# Nanobody mutations against a Hyphomicrobium DUF6894 protein

The target is a DUF6894 domain-containing protein from Hyphomicrobium. Its site combines a helical face with neighboring strands and loops, and presents both hydrophobic and charged side chains.

Target sequence: MRYYFHLESGTNIHIDPRGVDFERRTDVINHASAMARDLGDDERWVGWSLRVIDEGNAEVFCVPIRASVLSTK

The binder is a nanobody (VHH), with starting sequence: QVQLQESGGGLVQAGGSLRLSCAASGSVSRIISVGWYRQAPGKEREFVAAIYKSGRILYRDSVKGRFTISRDNAKNTVYLQMNSLKPEDTAVYYCAAQVLGDYGLYAYWGQGTQVTVSS

A model of the two together, with the target as the first chain:
Amino acid sequence: MRYYFHLESGTNIHIDPRGVDFERRTDVINHASAMARDLGDDERWVGWSLRVIDEGNAEVFCVPIRASVLSTK
Amino acid sequence: QVQLQESGGGLVQAGGSLRLSCAASGSVSRIISVGWYRQAPGKEREFVAAIYKSGRILYRDSVKGRFTISRDNAKNTVYLQMNSLKPEDTAVYYCAAQVLGDYGLYAYWGQGTQVTVSS
Repeated sequence: MRYYFHLESGTNIHIDPRGVDFERRTDVINHASAMARDLGDDERWVGWSLRVIDEGNAEVFCVPIRASVLSTK
Repeated sequence: QVQLQESGGGLVQAGGSLRLSCAASGSVSRIISVGWYRQAPGKEREFVAAIYKSGRILYRDSVKGRFTISRDNAKNTVYLQMNSLKPEDTAVYYCAAQVLGDYGLYAYWGQGTQVTVSS
């Protein structure tokens, strides 16, 4: 099944027009979580969310992008 | 823009090994993840493995312990080492990158490389 990975902050939405295929929902969630962690290295996206939508327009997962640079490490 | 080119596919007997390569060009500094996907005839394309900018790695459970994803940042190339190959691993293997542009995430796909595992 194809899943779409949108970036959003308030009324600002950047749509993923292509998406990525996954057979299992757990792989989708793990993929989204990993990307959100890496996006936190870019201050421009901190405070945004990564919203995952399936082919039927149902939300599967949504994860906030947190600053990795601002971590205690 | 990112362009991806897969290579390393072929015909191999069950129990054998192949190493796939995914060479990336273009705006490679914006790549967040590179993953491998496969599609057998009449089946949906399925996730196999991914490596992320941070070095985090994910595998599909059915390939864990048999497949290894790695990358060479100097060559902008991601590898999939496939060991203990089985006939059910027969598919076209695609690499895909998710790239962070100014207007969001974009997925780019290679054209695919055929892997055929005979018994």

All structures and binding effects here are computed estimates, and none has been checked by experiment. Numbering runs sequentially along each chain, without an antibody scheme, and CDR1 to CDR3 are the nanobody's variable loops. Residues belong to the binder unless identified as the target's. Each mutant is compared with its parent, the best design so far.

## L100F and L105D

Problem: What happens when two CDR3 leucines change together, through L100F and L105D?

Solution: The pair is predicted to be damaging and is dropped. In the parent, L100 rests against target L39 and W45, and L105 against target M35. The mutant cannot be placed reliably. Either bulk or charge could disturb this hydrophobic patch, but the pair cannot tell us which.

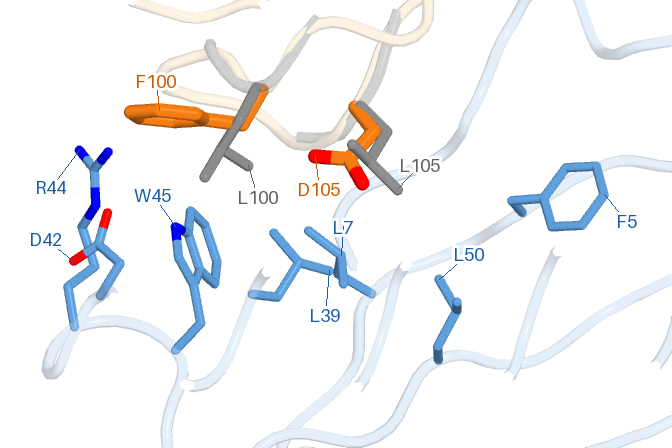
L100F and L105D overlaid on the parent's pose near target L7, L39 and W45, with old side chains gray, new ones orange and target residues blue. These views use one predicted model apiece and draw its polar contacts as dashes; the description keeps to bonds found in a majority of the models.

## G104P

Problem: How does CDR3 respond when G104P exchanges flexible glycine for rigid proline?

Solution: The predicted effect is damaging, so glycine stays. G104 only grazes target L7, H14 and W45, yet with proline the binding pose becomes uncertain. The loop may need a backbone shape that proline forbids.

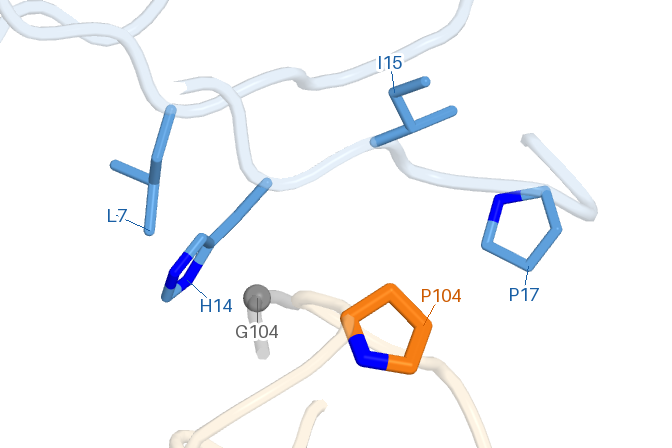
G104P beside target L7, H14, I15 and P17.

## L58E

Problem: What does a negative charge do in CDR2, as L58E?

Solution: L58E is predicted to be damaging and is set aside. Leucine lies against target N30, whereas glutamate yields no dependable model of the complex. A charge may be costly to bury against this helix.

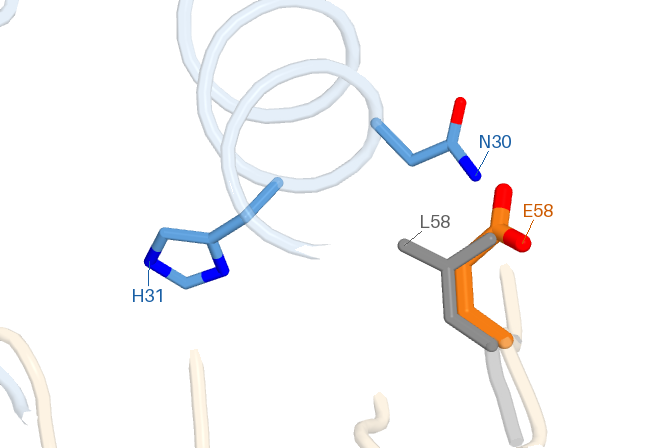
L58E beside target N30 and H31.

## D102E

Problem: D102E lengthens an acidic CDR3 side chain by one carbon. Does that matter?

Solution: It is predicted to be tolerated, with no gain, so the parent stands. The salt bridge from D102 to target R44 gives way to a faint contact with target H14. L100 also loses target L39, and Y103 its backbone hydrogen bond to target H14. These losses do not explain the level result.

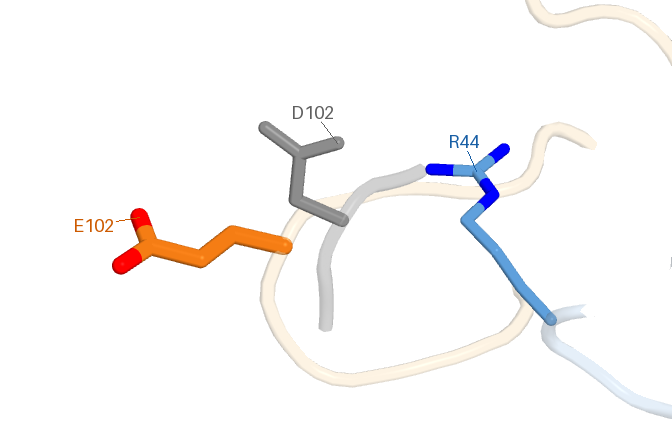
D102E with target R44.

## L100F

Problem: What does L100F do in CDR3 on its own?

Solution: Alone, it is still predicted to be damaging, and leucine is retained. The fit against target L39 and W45 is replaced by an uncertain pose. Since phenylalanine is also hydrophobic, its size or shape is the likely difficulty.

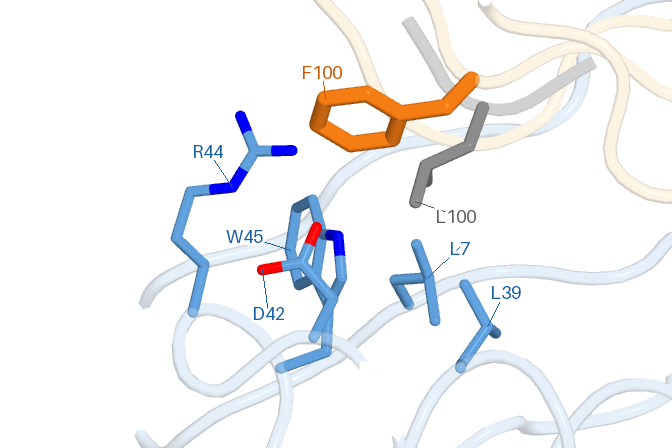
L100F among target L7, L39, R44 and W45.

## Q98L and A107V

Problem: Suppose Q98L and A107V make CDR3 more hydrophobic. What follows?

Solution: Together they are predicted to be damaging, and neither is kept. Q98 touches target V20 and M35 and hydrogen-bonds to target H31, while A107 makes a backbone hydrogen bond to target R18. No trustworthy pose emerges for the mutant. Losing the glutamine amide could be responsible, as could crowding by valine.

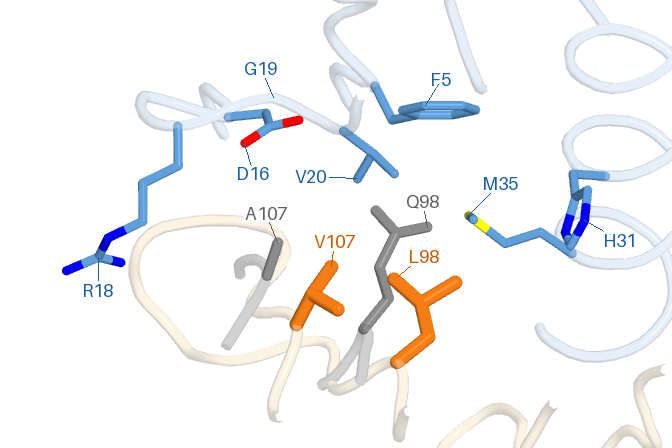
Q98L and A107V near target R18, V20, H31 and M35.

## D102E and Y108R

Problem: How does D102E fare alongside a second CDR3 mutation, Y108R?

Solution: This combination is predicted to be damaging and is discarded. The parent pairs D102 with target R44 and lays Y108 against target R18; the mutant's placement is unresolved. Because D102E alone is tolerated, suspicion falls on Y108R, which may repel the target's arginine.

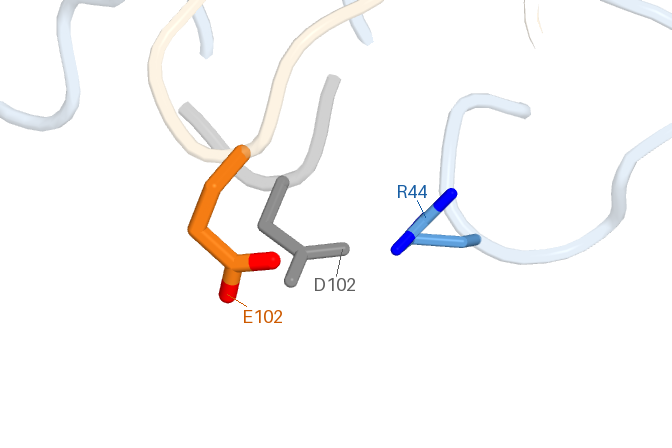
The D102E mutation of this pair, with target R44.

## Y108K

Problem: And if the same CDR3 tyrosine alone becomes lysine, in Y108K?

Solution: Lysine is predicted to be damaging, so Y108 remains. The ring that lies on target R18 is removed, and the complex no longer models convincingly. Both mutants at this position fit the idea that a positive charge is a poor substitute for a ring beside arginine.

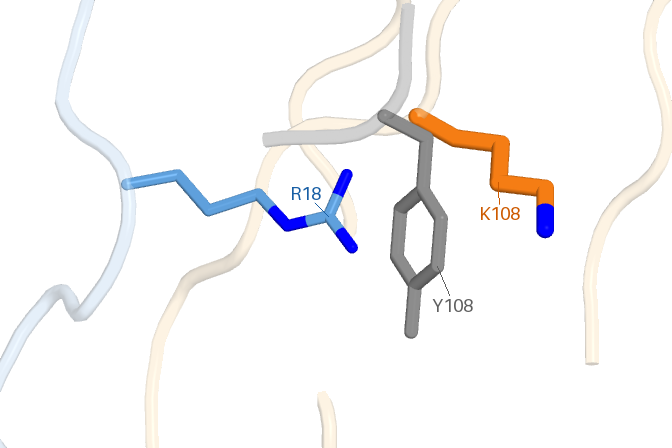
Y108K beside target R18.

## Y52S and S54Y

Problem: Y52S and S54Y swap two side chains within CDR2. What should we expect?

Solution: The swap is predicted to be severely damaging and is rejected. Y52 covers target H31, A34 and M35 and hydrogen-bonds to that histidine. S54 makes backbone and side-chain hydrogen bonds to target D38. The mutant has no reliable pose; it may leave a hollow at one position, crowd the other, or both.

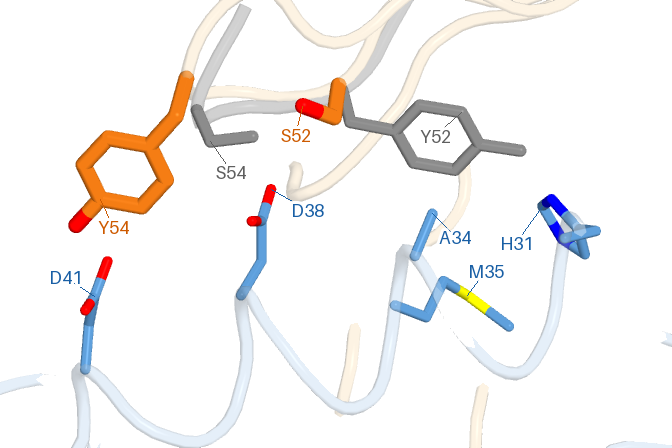
Y52S and S54Y overlaid on the parent's pose near target H31, A34, M35 and D38.

## I32K

Problem: What comes of placing a charge in CDR1 with I32K?

Solution: I32K is predicted to be tolerated, ranking about level, and is not carried forward. Lysine preserves isoleucine's contact with target M35 and reaches target L39, plausibly using its hydrocarbon stem. Elsewhere, L58 gains contact with target H31, while D61 loses its salt bridge to target R24.

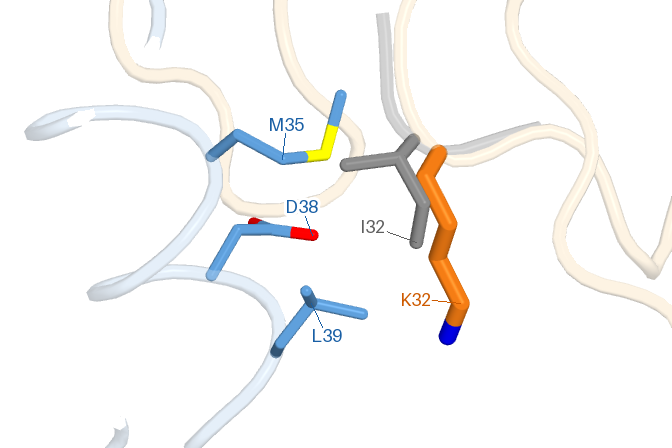
I32K near target M35, D38 and L39.

## Q98W

Problem: How does tryptophan fare near the base of CDR3, as Q98W?

Solution: It is predicted to be damaging, and Q98 stays. Glutamine fits against target V20, H31 and M35, but the mutant's contacts cannot be assigned with confidence. Both replacements tried here remove the amide, suggesting that the hydrogen bond to target H31 matters, although tryptophan may also be too large.

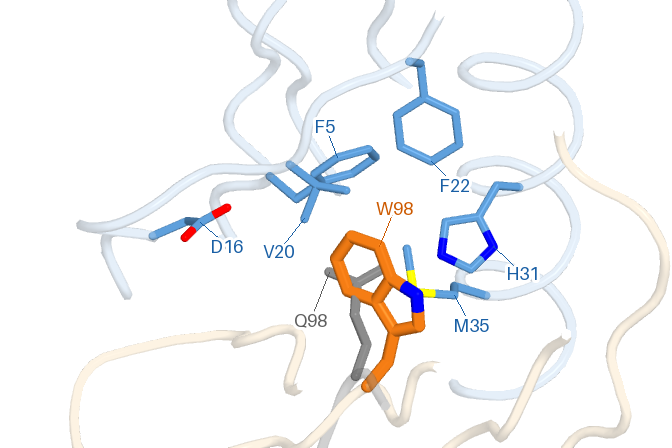
Q98W among target V20, F22, H31 and M35.

## L105K

Problem: What is the effect of L105K, a lysine in CDR3?

Solution: The mutation is predicted to be strongly damaging and is abandoned. Leucine sits against target M35, and with lysine no credible pose is found. Burying a charge is probably costly here, which would also fit the mutant containing L105D. Positions 32 and 105 thus touch the same methionine yet respond very differently to lysine.

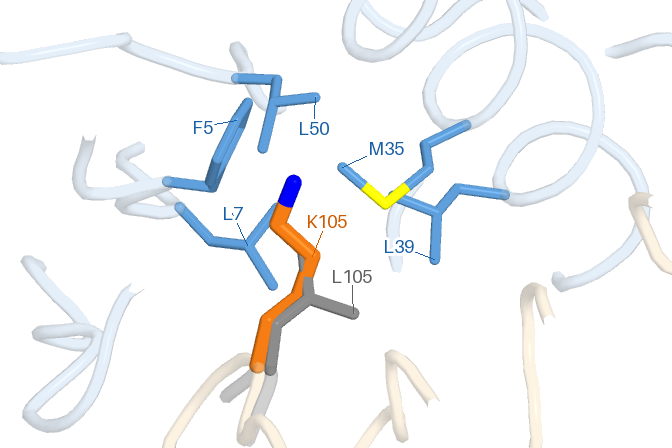
L105K overlaid on the parent's pose among target F5, L7, M35, L39 and L50.

## Y106T

Problem: Y106T trades a CDR3 ring for a small, branched side chain. Which way does it go?

Solution: Y106T is predicted to be advantageous, and this mutant becomes the parent. Threonine meets target P17 just as tyrosine does. In the framework, R45 loses both an unfavorable approach to target R2 and its packing against target D21, and D61 loses its salt bridge to target R24. These mixed changes offer no clear explanation for the gain.

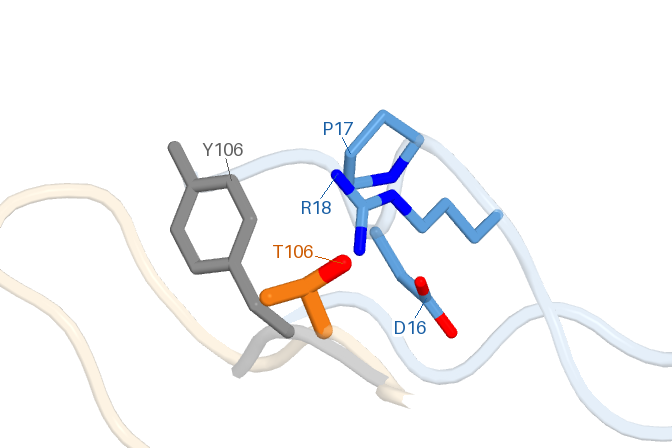
Y106T beside target D16, P17 and R18.

## D102N

Problem: What if D102N removes a negative charge from CDR3?

Solution: The change is predicted to be tolerated but neutral, so D102 stays. In this parent's model, aspartate lacks the bridge to target R44 and merely brushes target H14, as does asparagine. Its charge therefore seems dispensable here.

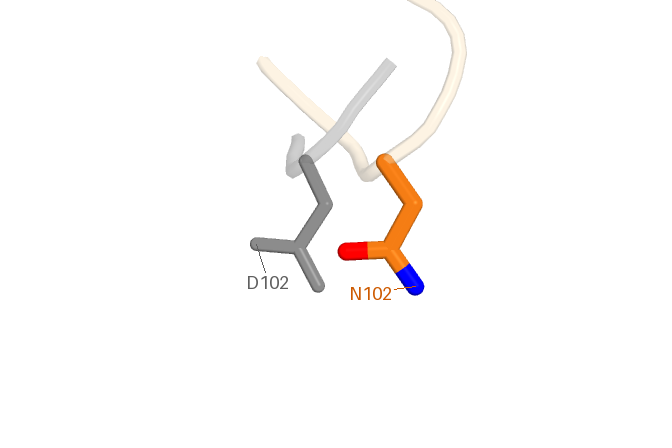
D102N, with no target residue near enough to draw.

## Y52H

Problem: How does a smaller ring perform in CDR2, as Y52H?

Solution: Histidine is predicted to be advantageous and joins Y106T in the parent. It retains the hydrogen bond to target H31 and the packing against target H31 and A34, while giving up target M35. A compact polar ring may let the nanobody settle differently. Consistent with that, framework Y37 and R45 gain contact with target D21 and R60 moves away from the like charge of target R24, although R45 again approaches target R2.

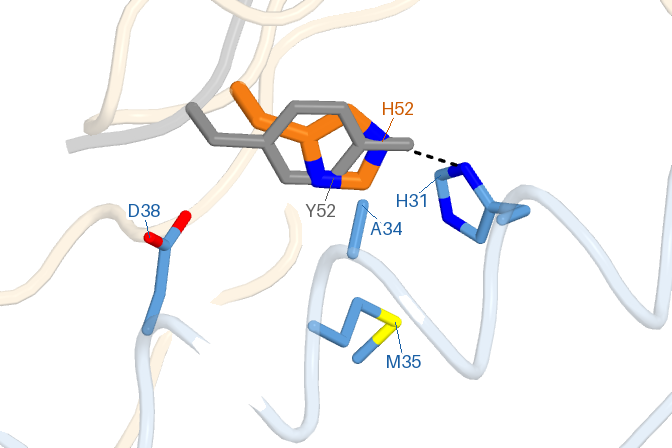
Y52H near target H31, A34, M35 and D38.

## Y103S

Problem: What happens when Y103S takes another ring out of CDR3?

Solution: Serine is predicted to be tolerated, without benefit, and the parent is unchanged. Tyrosine only skims target H14 in this parent, and serine skims target H14 and I15. The ring apparently contributes little.

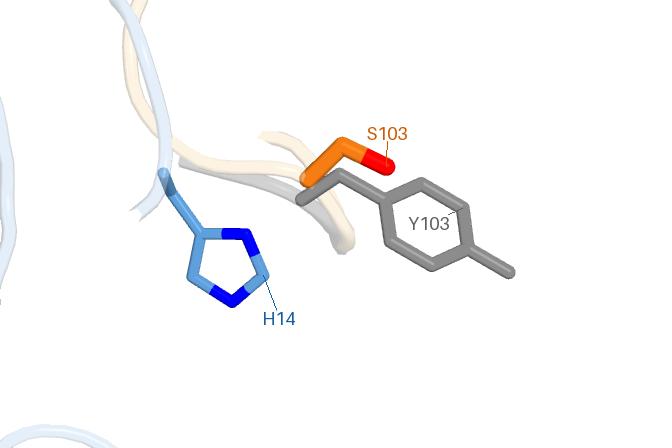
Y103S beside target H14.

## L100V

Problem: L100V shortens a CDR3 leucine. How does it compare?

Solution: Valine is predicted to be advantageous and is carried forward. It touches target L39 and W45, just as leucine does, so no new partner explains the gain. Read alongside L100F, the result suggests that limited space favors a compact hydrophobic side chain.

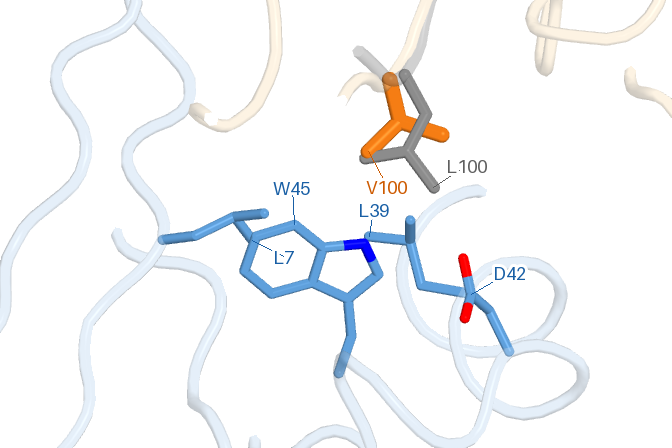
L100V among target L7, L39, D42 and W45.

## S54G and L58N

Problem: What do S54G and L58N do together in CDR2?

Solution: The pair is predicted to be advantageous, and both enter the parent. G54 keeps the backbone hydrogen bond to target D38 but loses serine's side-chain bond. N58 takes over leucine's contact with target N30, and H52 loses its hydrogen bond to target H31.

The contacts alone do not account for the gain. Glycine may ease the turn, or asparagine may suit a polar neighbor without bringing the charge of L58E, but neither mutation can be credited separately.

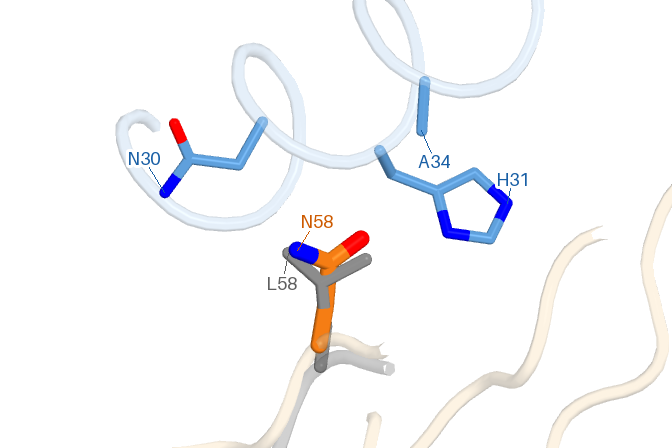
The L58N mutation of this pair, near target N30, H31 and A34.

## L105P

Problem: What results when L105P puts a nonpolar proline into CDR3?

Solution: Proline is predicted to be damaging, so leucine is kept. Both nestle against target F5, L7 and M35, and proline adds target L50. D102 exchanges its salt bridge to target R44 for a backbone hydrogen bond to target H14, and Y108 regains target R18. These shifts suggest that proline reshapes the loop at a cost the added contacts do not repay.

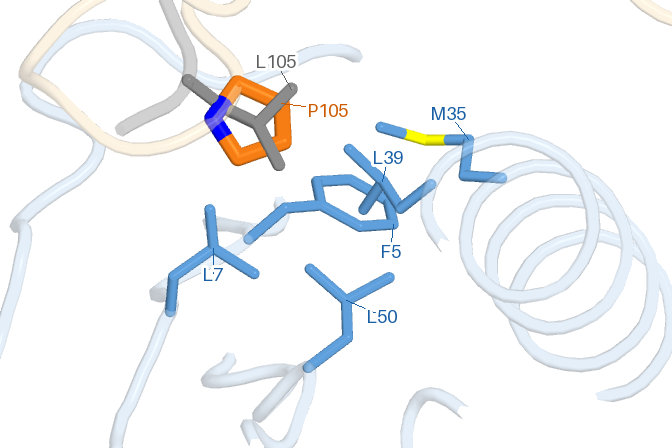
L105P among target F5, L7, M35, L39 and L50.

## Y52H, S54G, L58N, L100V and Y106T together

The best design overall carries these five mutations. Its predicted binding ranks far above that of the start, and its interface is modeled with confidence.

Final sequence: QVQLQESGGGLVQAGGSLRLSCAASGSVSRIISVGWYRQAPGKEREFVAAIHKGGRINYRDSVKGRFTISRDNAKNTVYLQMNSLKPEDTAVYYCAAQVVGDYGLTAYWGQGTQVTVSS

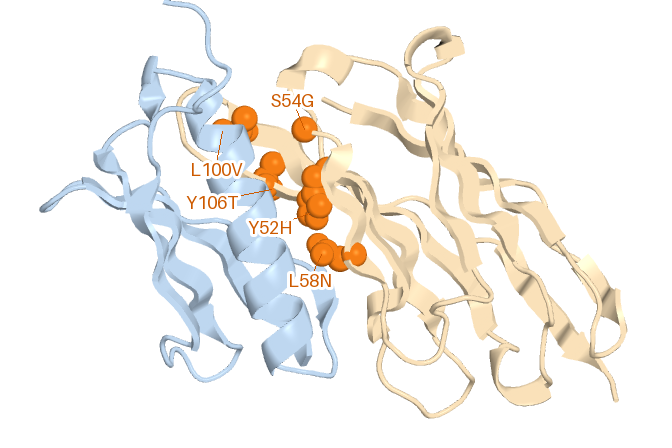
The whole final complex, with the target pale blue, the binder pale orange and side chains that differ from the start as orange spheres.

## What does this target want from a binder?

In CDR3, the predictions favor well-fitted aliphatic side chains on the hydrophobic patch: leucine at 105 against target F5, L7 and M35, and valine at 100 against target L39 and W45. They also favor glutamine at 98, hydrogen-bonded to target H31, flexible glycine at 104, and threonine at 106 beside target P17.

Along the helix, they favor a compact CDR2. H52 lies on target H31 and A34, the backbone at K53 and G54 hydrogen-bonds to target D38, and N58 meets target N30, with G54 and N58 supported only as a pair. The framework contributes too, although no mutant tests it: Y37 and F47 cover target V20, D21, F22 and D27, while R45, R60 and D61 form salt bridges with target D21, E23 and R24, respectively.

Positions 32, 102 and 103 appear to allow some variation. The predictions disfavor charge at 105, proline at 104 or 105, large rings at 98 or 100, glutamate at 58, positive charge at 108, and moving the ring from 52 to 54.